# Shaping a minibinder against carbon monoxide dehydrogenase

We began with a 64-residue helical minibinder that had no confidently predicted position on its target, carbon monoxide dehydrogenase, of which this sequence may be just one domain.

Target: MENSTFNGTFTVGISAEKCLSMFSDPMPLSKCIWGLESIERDGADFSCHVRFDISDAGVSYLSTISGKLKIHYTVEGNSLNLQGQGRVAGSKLTFTLNLMVVEKSGITEISWNGSFDFGLLIRSMGKDKIEKVSRSNIDKTISCIKEKMNPGLKN

Starting design: REELETEPGRELVEKYREIRSSPDAKSRAALELAVKRLEAAIESPDSEAFNEAQAELFALLVQQ

Co-folded model of the target and the binder:
């Protein structure tokens, strides 16, 4: 398998409707996305500049990698689909991210899965290093999102 | 070519120049060639050449 896949679930204390509304416009949550330097609307899509901290991956001489991505959002019912493409460190990167938001007994559950084609980065950095960096960024992003969707916990 | 598009490539060249006194001998010639290719590609309208040169230099730096 050439693609790297990640998935998980987490819960938040706001309604599914409000949660879906917050995911449907990435600008409010963009502060949570680890590695995102900038994001702006580009017609029907979003253009992003990214810089990821790779110092934990054990790569000598390099502490970050950077790139540019274009992301297409699709919203259908309680599902969101993001299609991303661009380049990081000169290598093509494509990904698909799916989220499903379901409310159960006053608690909202978010199920997500992502599939990433890292292109030449697999050959240069290796799958283990890329997945370690990716998991770390995902965990930090999810922690931030949970804080914004459970504001009573901070107070 | 937009400066924002070429900035990642310029960052790699700057990183190589910061460490050039340290690289082991087997990688030095390849790094210097890759840097020259990337510098030329930044001035070229050929985006494919730029992306390929950036990826090559990145791969060499990762292997250091």
């Amino acid at each position: 398998m050439e693609n790297s896949t990640f998935n998980g679930t987490f819960t938040v204390g706001i309604s599914a409707e409000k949660c879906l509304s917050m995911f449907s416009d990435p600008m409010p949550l963009s502060k949570c996305i680890w590695g995102l330097e900038s994001i702006e609307r580009d017609g029907a899509d979003f253009s992003c500049h990214v810089r990821f901290d790779i110092s934990d991956a054990g790569v000598s001489y390099l502490s970050t990698i950077s790139g540019k991505l274009k992301i297409h959002y699709t919203v259908e019912g309680n599902s969101l689909n993001l299609q991303g493409q661009g380049r990081v460190a000169g290598s093509k990167l494509t990904f698909t991210l799916n989220l499903m938001v379901v409310e159960k007994s006053g608690i909202t559950e978010i199920s997500w899965n992502g599939s990433f084609d890292f292109g030449l980065l697999i050959r240069s950095m290796g799958k283990d290093k890329i997945e370690k960096v990716s998991r770390s960024n995902i965990d930090k992003t999810i922690s931030c999102i949970k804080e914004k969707m459970n504001p009573g916990l901070k107070n | 070519r937009e400066e924002l598009e070429t900035e990642p490539g310029r960052e790699l060249v700057e990183k190589y120049r910061e460490i050039r006194s340290s690289p082991d001998a087997k990688s030095r010639a390849a790094l210097e060639l890759a840097v020259k290719r990337l510098e030329a590609a930044i001035e070229s309208p050929d985006s494919e050449a730029f992306n390929e040169a950036q990826a090559e230099l990145f791969a060499l730096l990762v292997q250091q």

Every structure here was computed, and every effect on binding was inferred from those models rather than measured. Each variant was built on the best design so far, which I will call the template.

## The binder's helices

The predicted affinity conferred by L12V, N51R and A59L trailed that of the template. The first replacement lay in helix 1 and the others in helix 3. Neither design docked reliably, so contacts offered no explanation.

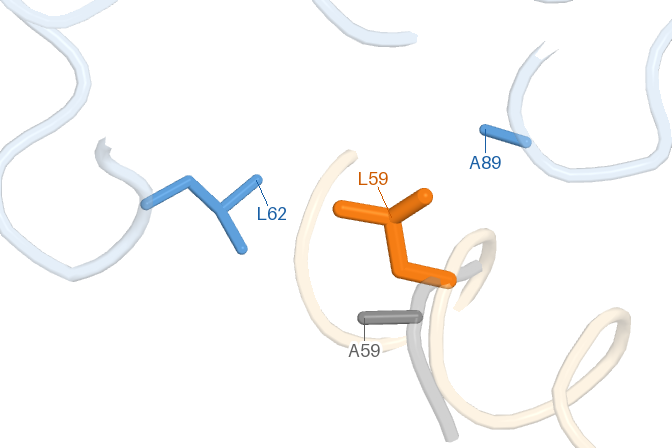
A59L near target Leu62 and Ala89, with the old binder laid onto the new pose; in close-ups, old side chains are gray, new ones orange and target residues blue. Here and below, any dashes link polar atoms that lie close in one sampled model; some don't hold up in repeat predictions, and the text doesn't count them.

Next to the template, the L4F and F58S variant was predicted to bind worse. Helix 1 gained an aromatic ring and helix 3 lost one, but the placement remained uncertain.

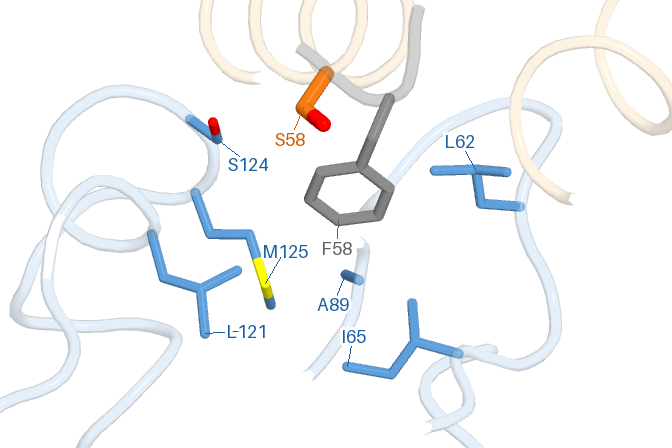
F58S with target Leu62, Ile65, Ala89, Leu121, Ser124 and Met125.

As a result of L4V, I19L and A55P, predicted affinity decreased. Proline may have disturbed helix 3, though again we had no trustworthy complex to inspect.

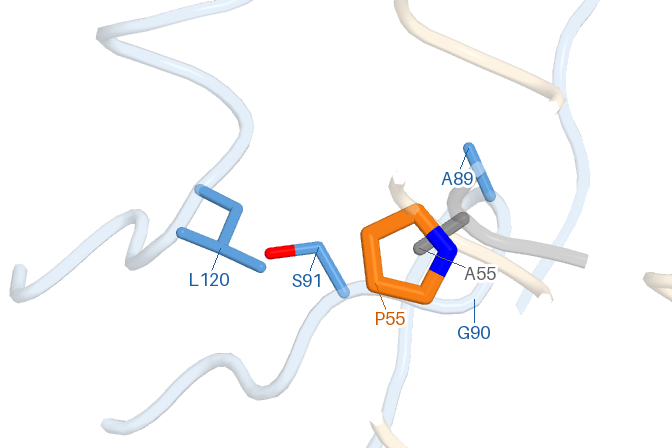
A55P with target Ala89, Gly90, Ser91 and Leu120.

The predicted affinity conferred by V35A, N51Y and Q54E exceeded that of the template, and a defined pose emerged. On binder helix 3, Tyr51 lay against target Arg87 and Gly90, and Glu54 against target Ala89 and Gly90. Glycine leaves the backbone exposed, which may suit a flat ring. Ala35, in binder helix 2, made no lasting contact. This became our template.

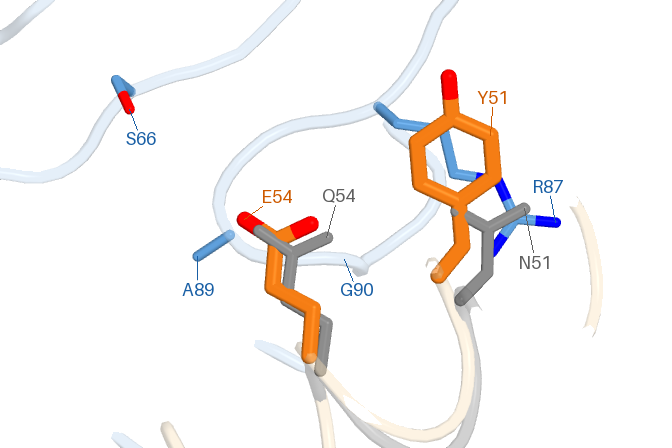
Q54E and N51Y with target Ser66, Arg87, Ala89 and Gly90.

Next to that template, the E11D, E54R and Q64E variant was predicted to bind far worse, and its pose became uncertain. Binder Glu11, in helix 1, had formed a salt bridge with target Arg51, while the terminal Gln64 had touched target Tyr61. A shorter acid or the charge reversal at 54 could have been responsible, but neither was tested alone.

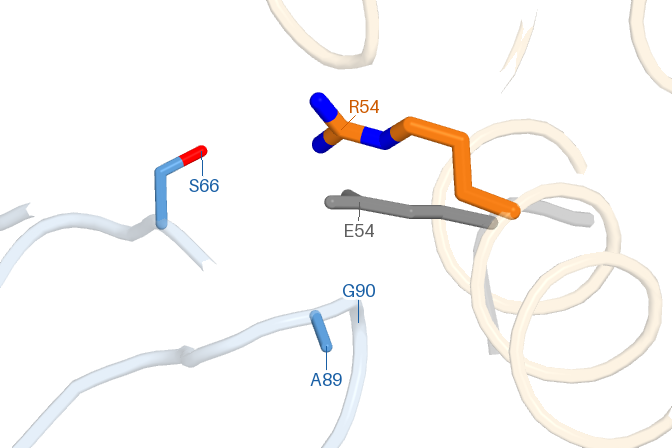
E54R near target Ser66, Ala89 and Gly90, with the variant laid onto the earlier pose.

## The amino terminus and the contacts along helices 1 and 3

As a result of L4F and P8G, both in helix 1, predicted affinity increased, and we kept both. Binder Leu4 had touched only target His49; phenylalanine also reached Val50 and Ser66, plausibly because its broad ring covered more of the strand surface. Gly8 only grazed target Ser66, where proline had rested. Binder Glu2 also gained a hydrogen bond to target His49 and a salt bridge with Lys68. L4F had appeared in a poorer variant earlier, so its companions evidently mattered.

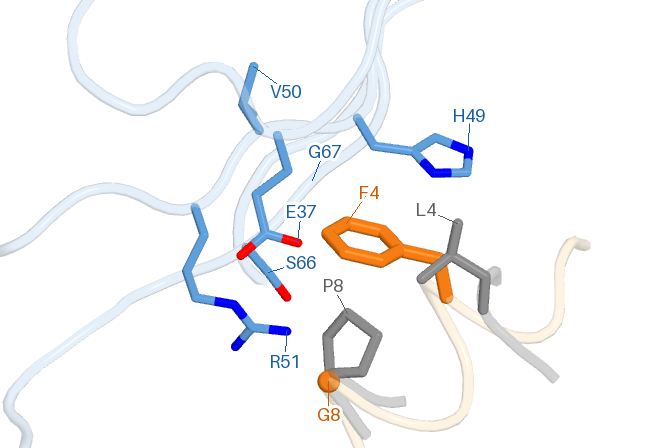
L4F and P8G with target Glu37, His49, Val50, Arg51, Ser66 and Gly67.

The predicted affinity conferred by L12I and L61K fell far below that of the template, with no reliable pose. Binder Leu12 had brushed target Leu62, and binder Leu61, in helix 3, had packed against it. A charged lysine probably suited that greasy neighbor poorly.

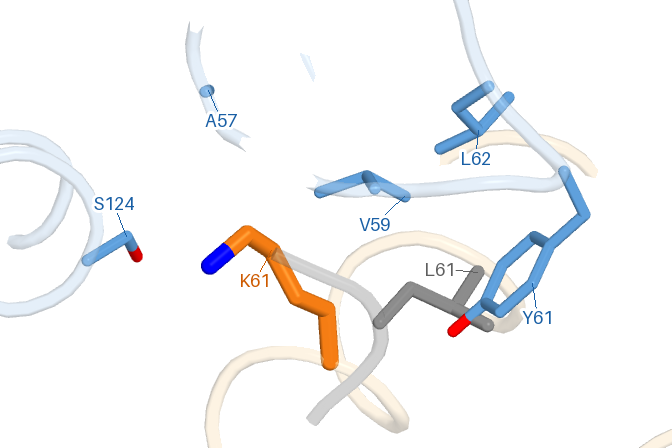
L61K with target Ala57, Val59, Tyr61, Leu62 and Ser124.

Next to the template, the E2D and G9A variant was predicted to bind better, and it took over. Binder Asp2 kept glutamate's bonds to target His49 and Lys68, while position 9 stayed off the interface. The contacts did not explain the gain, although alanine may have steadied helix 1.

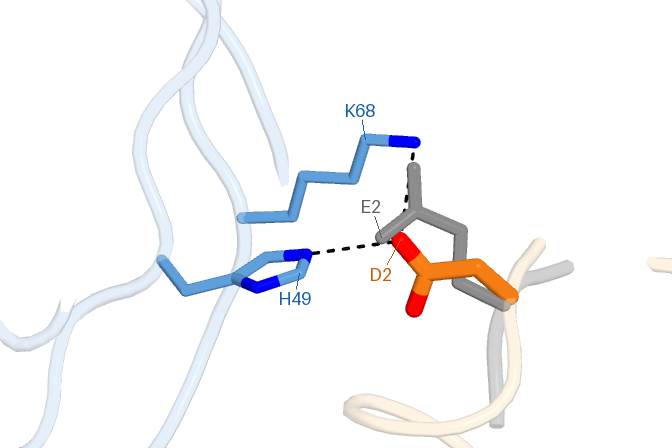
E2D with target His49 and Lys68.

## Helix 3 and the hydrophobic patch

As a result of F4E, F58L and V62I, predicted affinity decreased. Binder Glu4 held only target His49, giving up Glu37, Val50 and Ser66. Binder Phe58 had nestled among target Leu62, Ile65, Ala89, Leu121, Ser124 and Met125, whereas leucine reached only Ala89. Binder Ile62 still touched target Ser124 but traded Val59 for Met125. Removing both rings seemed the likeliest cause.

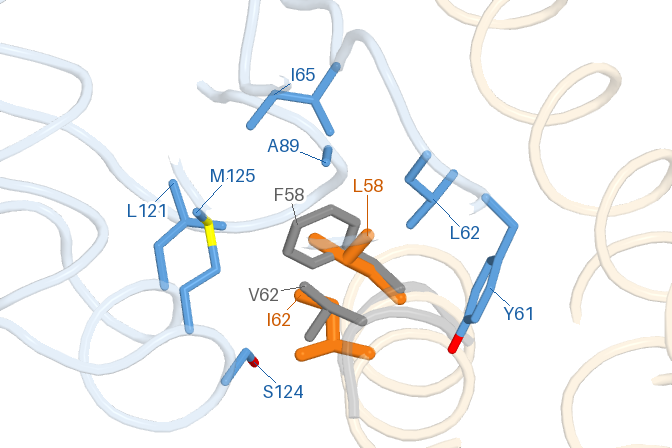
F58L and V62I with target Tyr61, Leu62, Ile65, Ala89, Leu121, Ser124 and Met125.

The predicted affinity conferred by R1M, A55V and V62I exceeded that of the template, and all were carried forward. Binder Val55 extended alanine's contact with target Gly90 to Ser91 and Leu120. This time binder Ile62 kept target Val59 and Ser124 and added Leu62. Slightly larger hydrophobic side chains apparently filled spare room, while position 1 stayed clear of the target. Binder Leu61 shifted from target Leu62 to Tyr61, adding a hydrogen bond through its own backbone, and binder Gln63 bonded to the backbone of target Arg123.

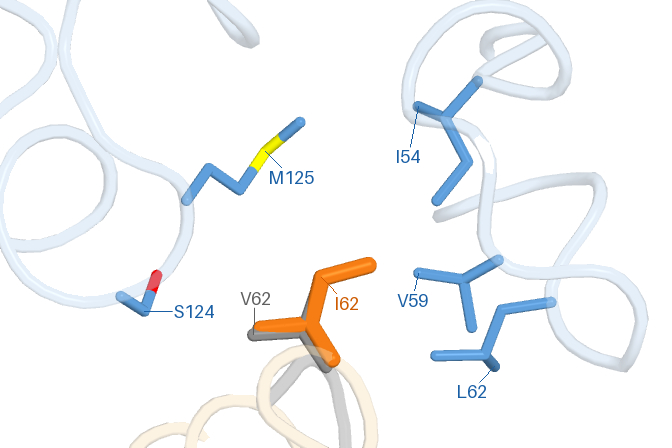
V62I with target Ile54, Val59, Leu62, Ser124 and Met125.

## Around the target's Tyr61 loop

Next to the new template, the G8Y, E11D and Q64L variant was predicted to bind worse. Binder Tyr8 reached well beyond glycine, touching target Thr64, Ile65, Ser66 and Ala89 and bonding to the Thr64 backbone. Binder Leu64 still met target Tyr61. But Asp11, presumably too short, lost the salt bridge to target Arg51, and binder Leu61 let go of Tyr61. Added contact did not guarantee a better design.

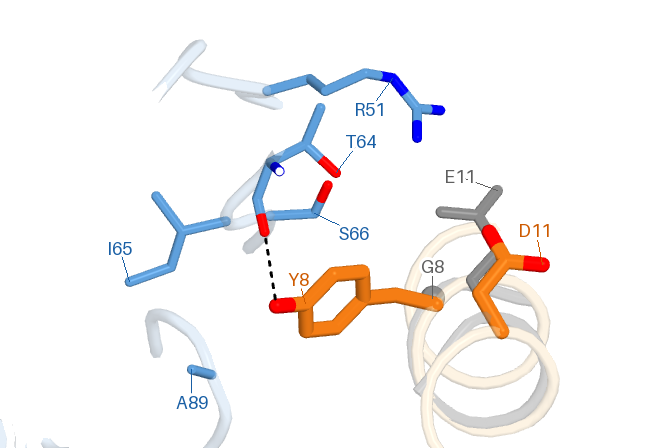
G8Y and E11D with target Arg51, Thr64, Ile65, Ser66 and Ala89.

As a result of F4Y, I19Y and I62T, predicted affinity decreased. Binder Tyr4 hydrogen-bonded to target Glu37 and the Val50 backbone, where phenylalanine had simply packed. In helix 1, Tyr19 touched target Tyr61 as isoleucine had. Binder Thr62 bonded to the backbone of target Ser124 but lost Leu62, and binder Gln63 lost its bonds to the backbones of target Arg123 and Ser124. The new polar bonds perhaps failed to repay those losses.

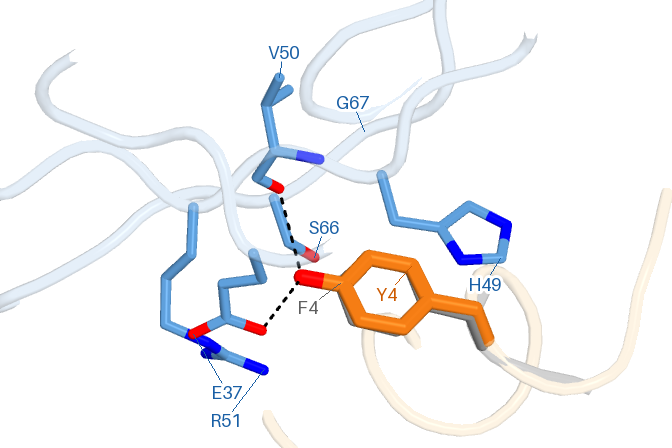
F4Y with target Glu37, His49, Val50, Arg51, Ser66 and Gly67.

The predicted affinity conferred by K15Y and E54W trailed that of the template. In helix 1, Tyr15 kept lysine's contact with target Tyr61, bonded to its backbone and reached Leu62. Binder Trp54 added target Ser66 but lacked glutamate's hydrogen bond to the Gly90 backbone. Binder Leu61 and Ile62 lost target Tyr61 and Leu62 respectively, suggesting that the bulky rings displaced existing contacts.

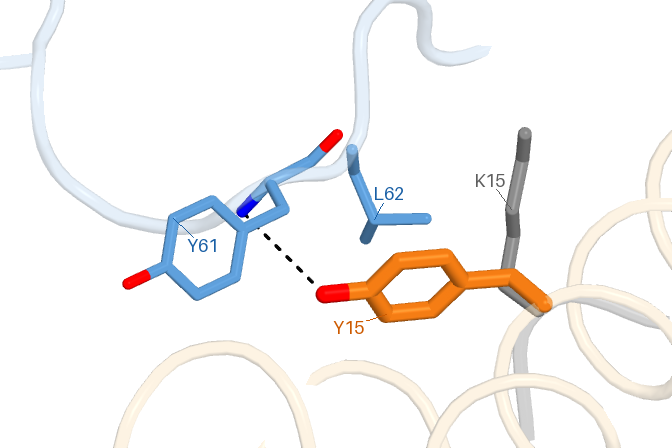
K15Y with target Tyr61 and Leu62.

Next to the template, the I19V and L61M variant was predicted to bind worse. Binder Val19 still touched target Tyr61, and Met61 touched both Tyr61 and Leu62, but leucine's backbone hydrogen bond was gone. Binder Lys15 and Gln64 also left Tyr61, so even conservative replacements seemed to loosen the grip on this loop.

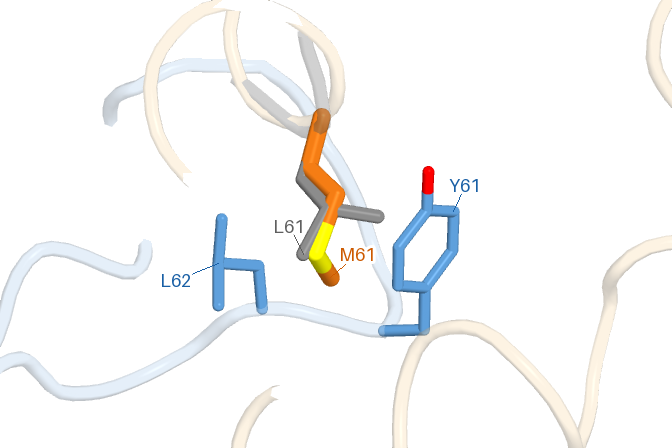
L61M with target Tyr61 and Leu62.

## The strand face and the rest of the interface

As a result of F4D and I19R, predicted affinity decreased sharply. Binder Asp4 retained only target His49, much as Glu4 had; an acid probably covered this surface poorly and may have been repelled by target Glu37. Arg19 kept isoleucine's contact with target Tyr61, but binder Gln64 left that ring and Gln63 lost its bond to target Arg123.

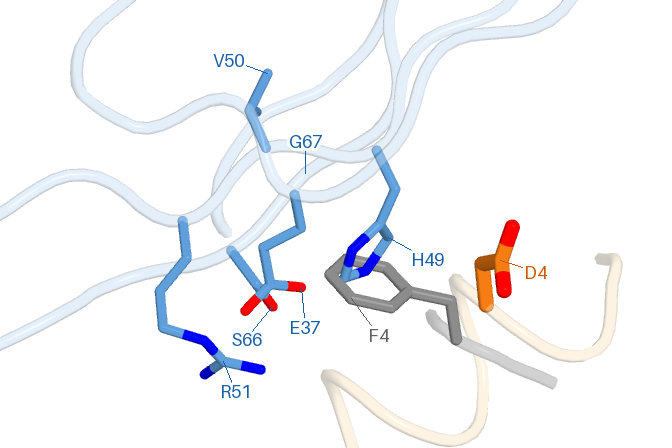
F4D with target Glu37, His49, Val50, Arg51, Ser66 and Gly67.

The predicted affinity conferred by Y51T and F58V lay far below that of the template. Binder Thr51 kept target Arg87 but lost Gly90. Val58, like Leu58 before it, touched only target Ala89, apparently too small to reach the patch that phenylalanine had filled. Binder Leu61 again lost target Tyr61.

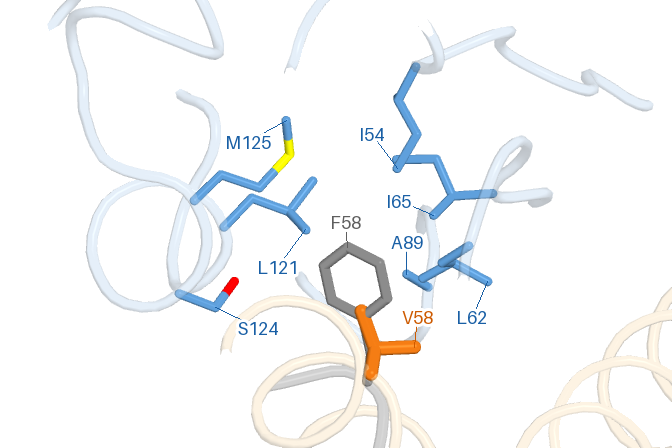
F58V with target Ile54, Leu62, Ile65, Ala89, Leu121, Ser124 and Met125.

Next to the template, the E3N and Q64N variant was predicted to bind about equally well, and was not adopted. Binder position 3 had no stable contact either way, and the shorter Asn64 only skimmed target Tyr61, suggesting that glutamine's contact there contributed little.

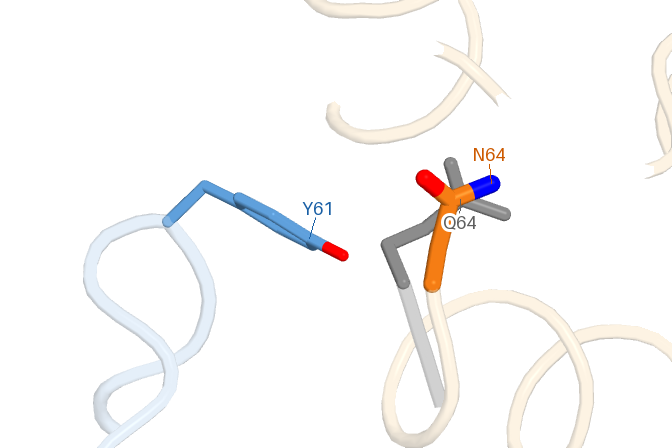
Q64N with target Tyr61.

As a result of F4H, E5Y and Y51Q, predicted affinity decreased steeply, and the pose was no longer dependable. These replacements removed the Phe4 ring from the target's strands, the acidic Glu5 from target Lys68, and the Tyr51 ring from target Arg87 and Gly90. Their separate effects could not be untangled.

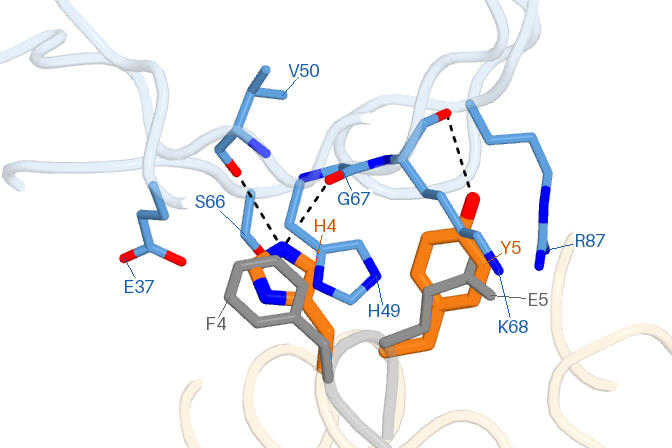
F4H and E5Y with target Glu37, His49, Val50, Ser66, Gly67, Lys68 and Arg87.

## What this target asks of a binder

The best design combined R1M, E2D, L4F, P8G, G9A, V35A, N51Y, Q54E, A55V and V62I. It had a confidently modelled interface and was predicted to bind far better than the start.

Final design: MDEFETEGARELVEKYREIRSSPDAKSRAALELAAKRLEAAIESPDSEAFYEAEVELFALLIQQ

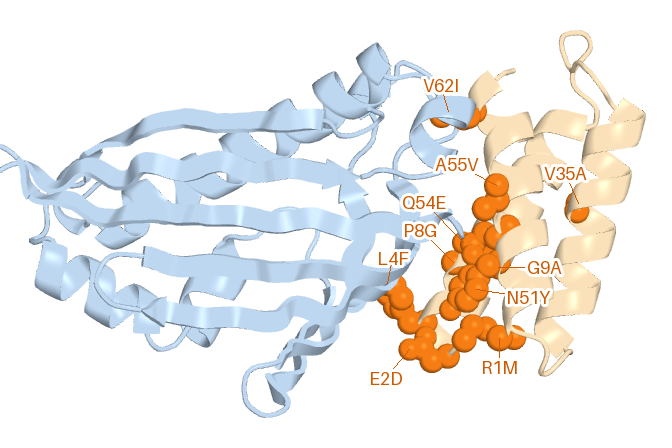
The final complex, with the target pale blue, the binder pale orange and side chains that differ from the start as orange spheres.

Replacements always came in groups, so the preferences at single positions remained inferences. The predictions favored aromatic anchors: binder Phe4 on the target strands around His49, Phe58 in the hydrophobic patch around Ile65, Leu121 and Met125, and Tyr51 over Arg87 and Gly90. Beside them, they favored medium-sized hydrophobic residues at binder positions 55, 61 and 62, with Lys15, Ile19 and Leu61 gathered around target Tyr61.

They also favored polar groups with the reach to meet their partners: binder Asp2 at target Lys68 and His49, Glu11 at target Arg51, and Glu54 and Gln63 at exposed target backbone. The models argued against acids at binder position 4, smaller side chains at 51 or 58, a shortened acid at 11, positive charge at 54 or 61, and added bulk that came at the expense of existing contacts.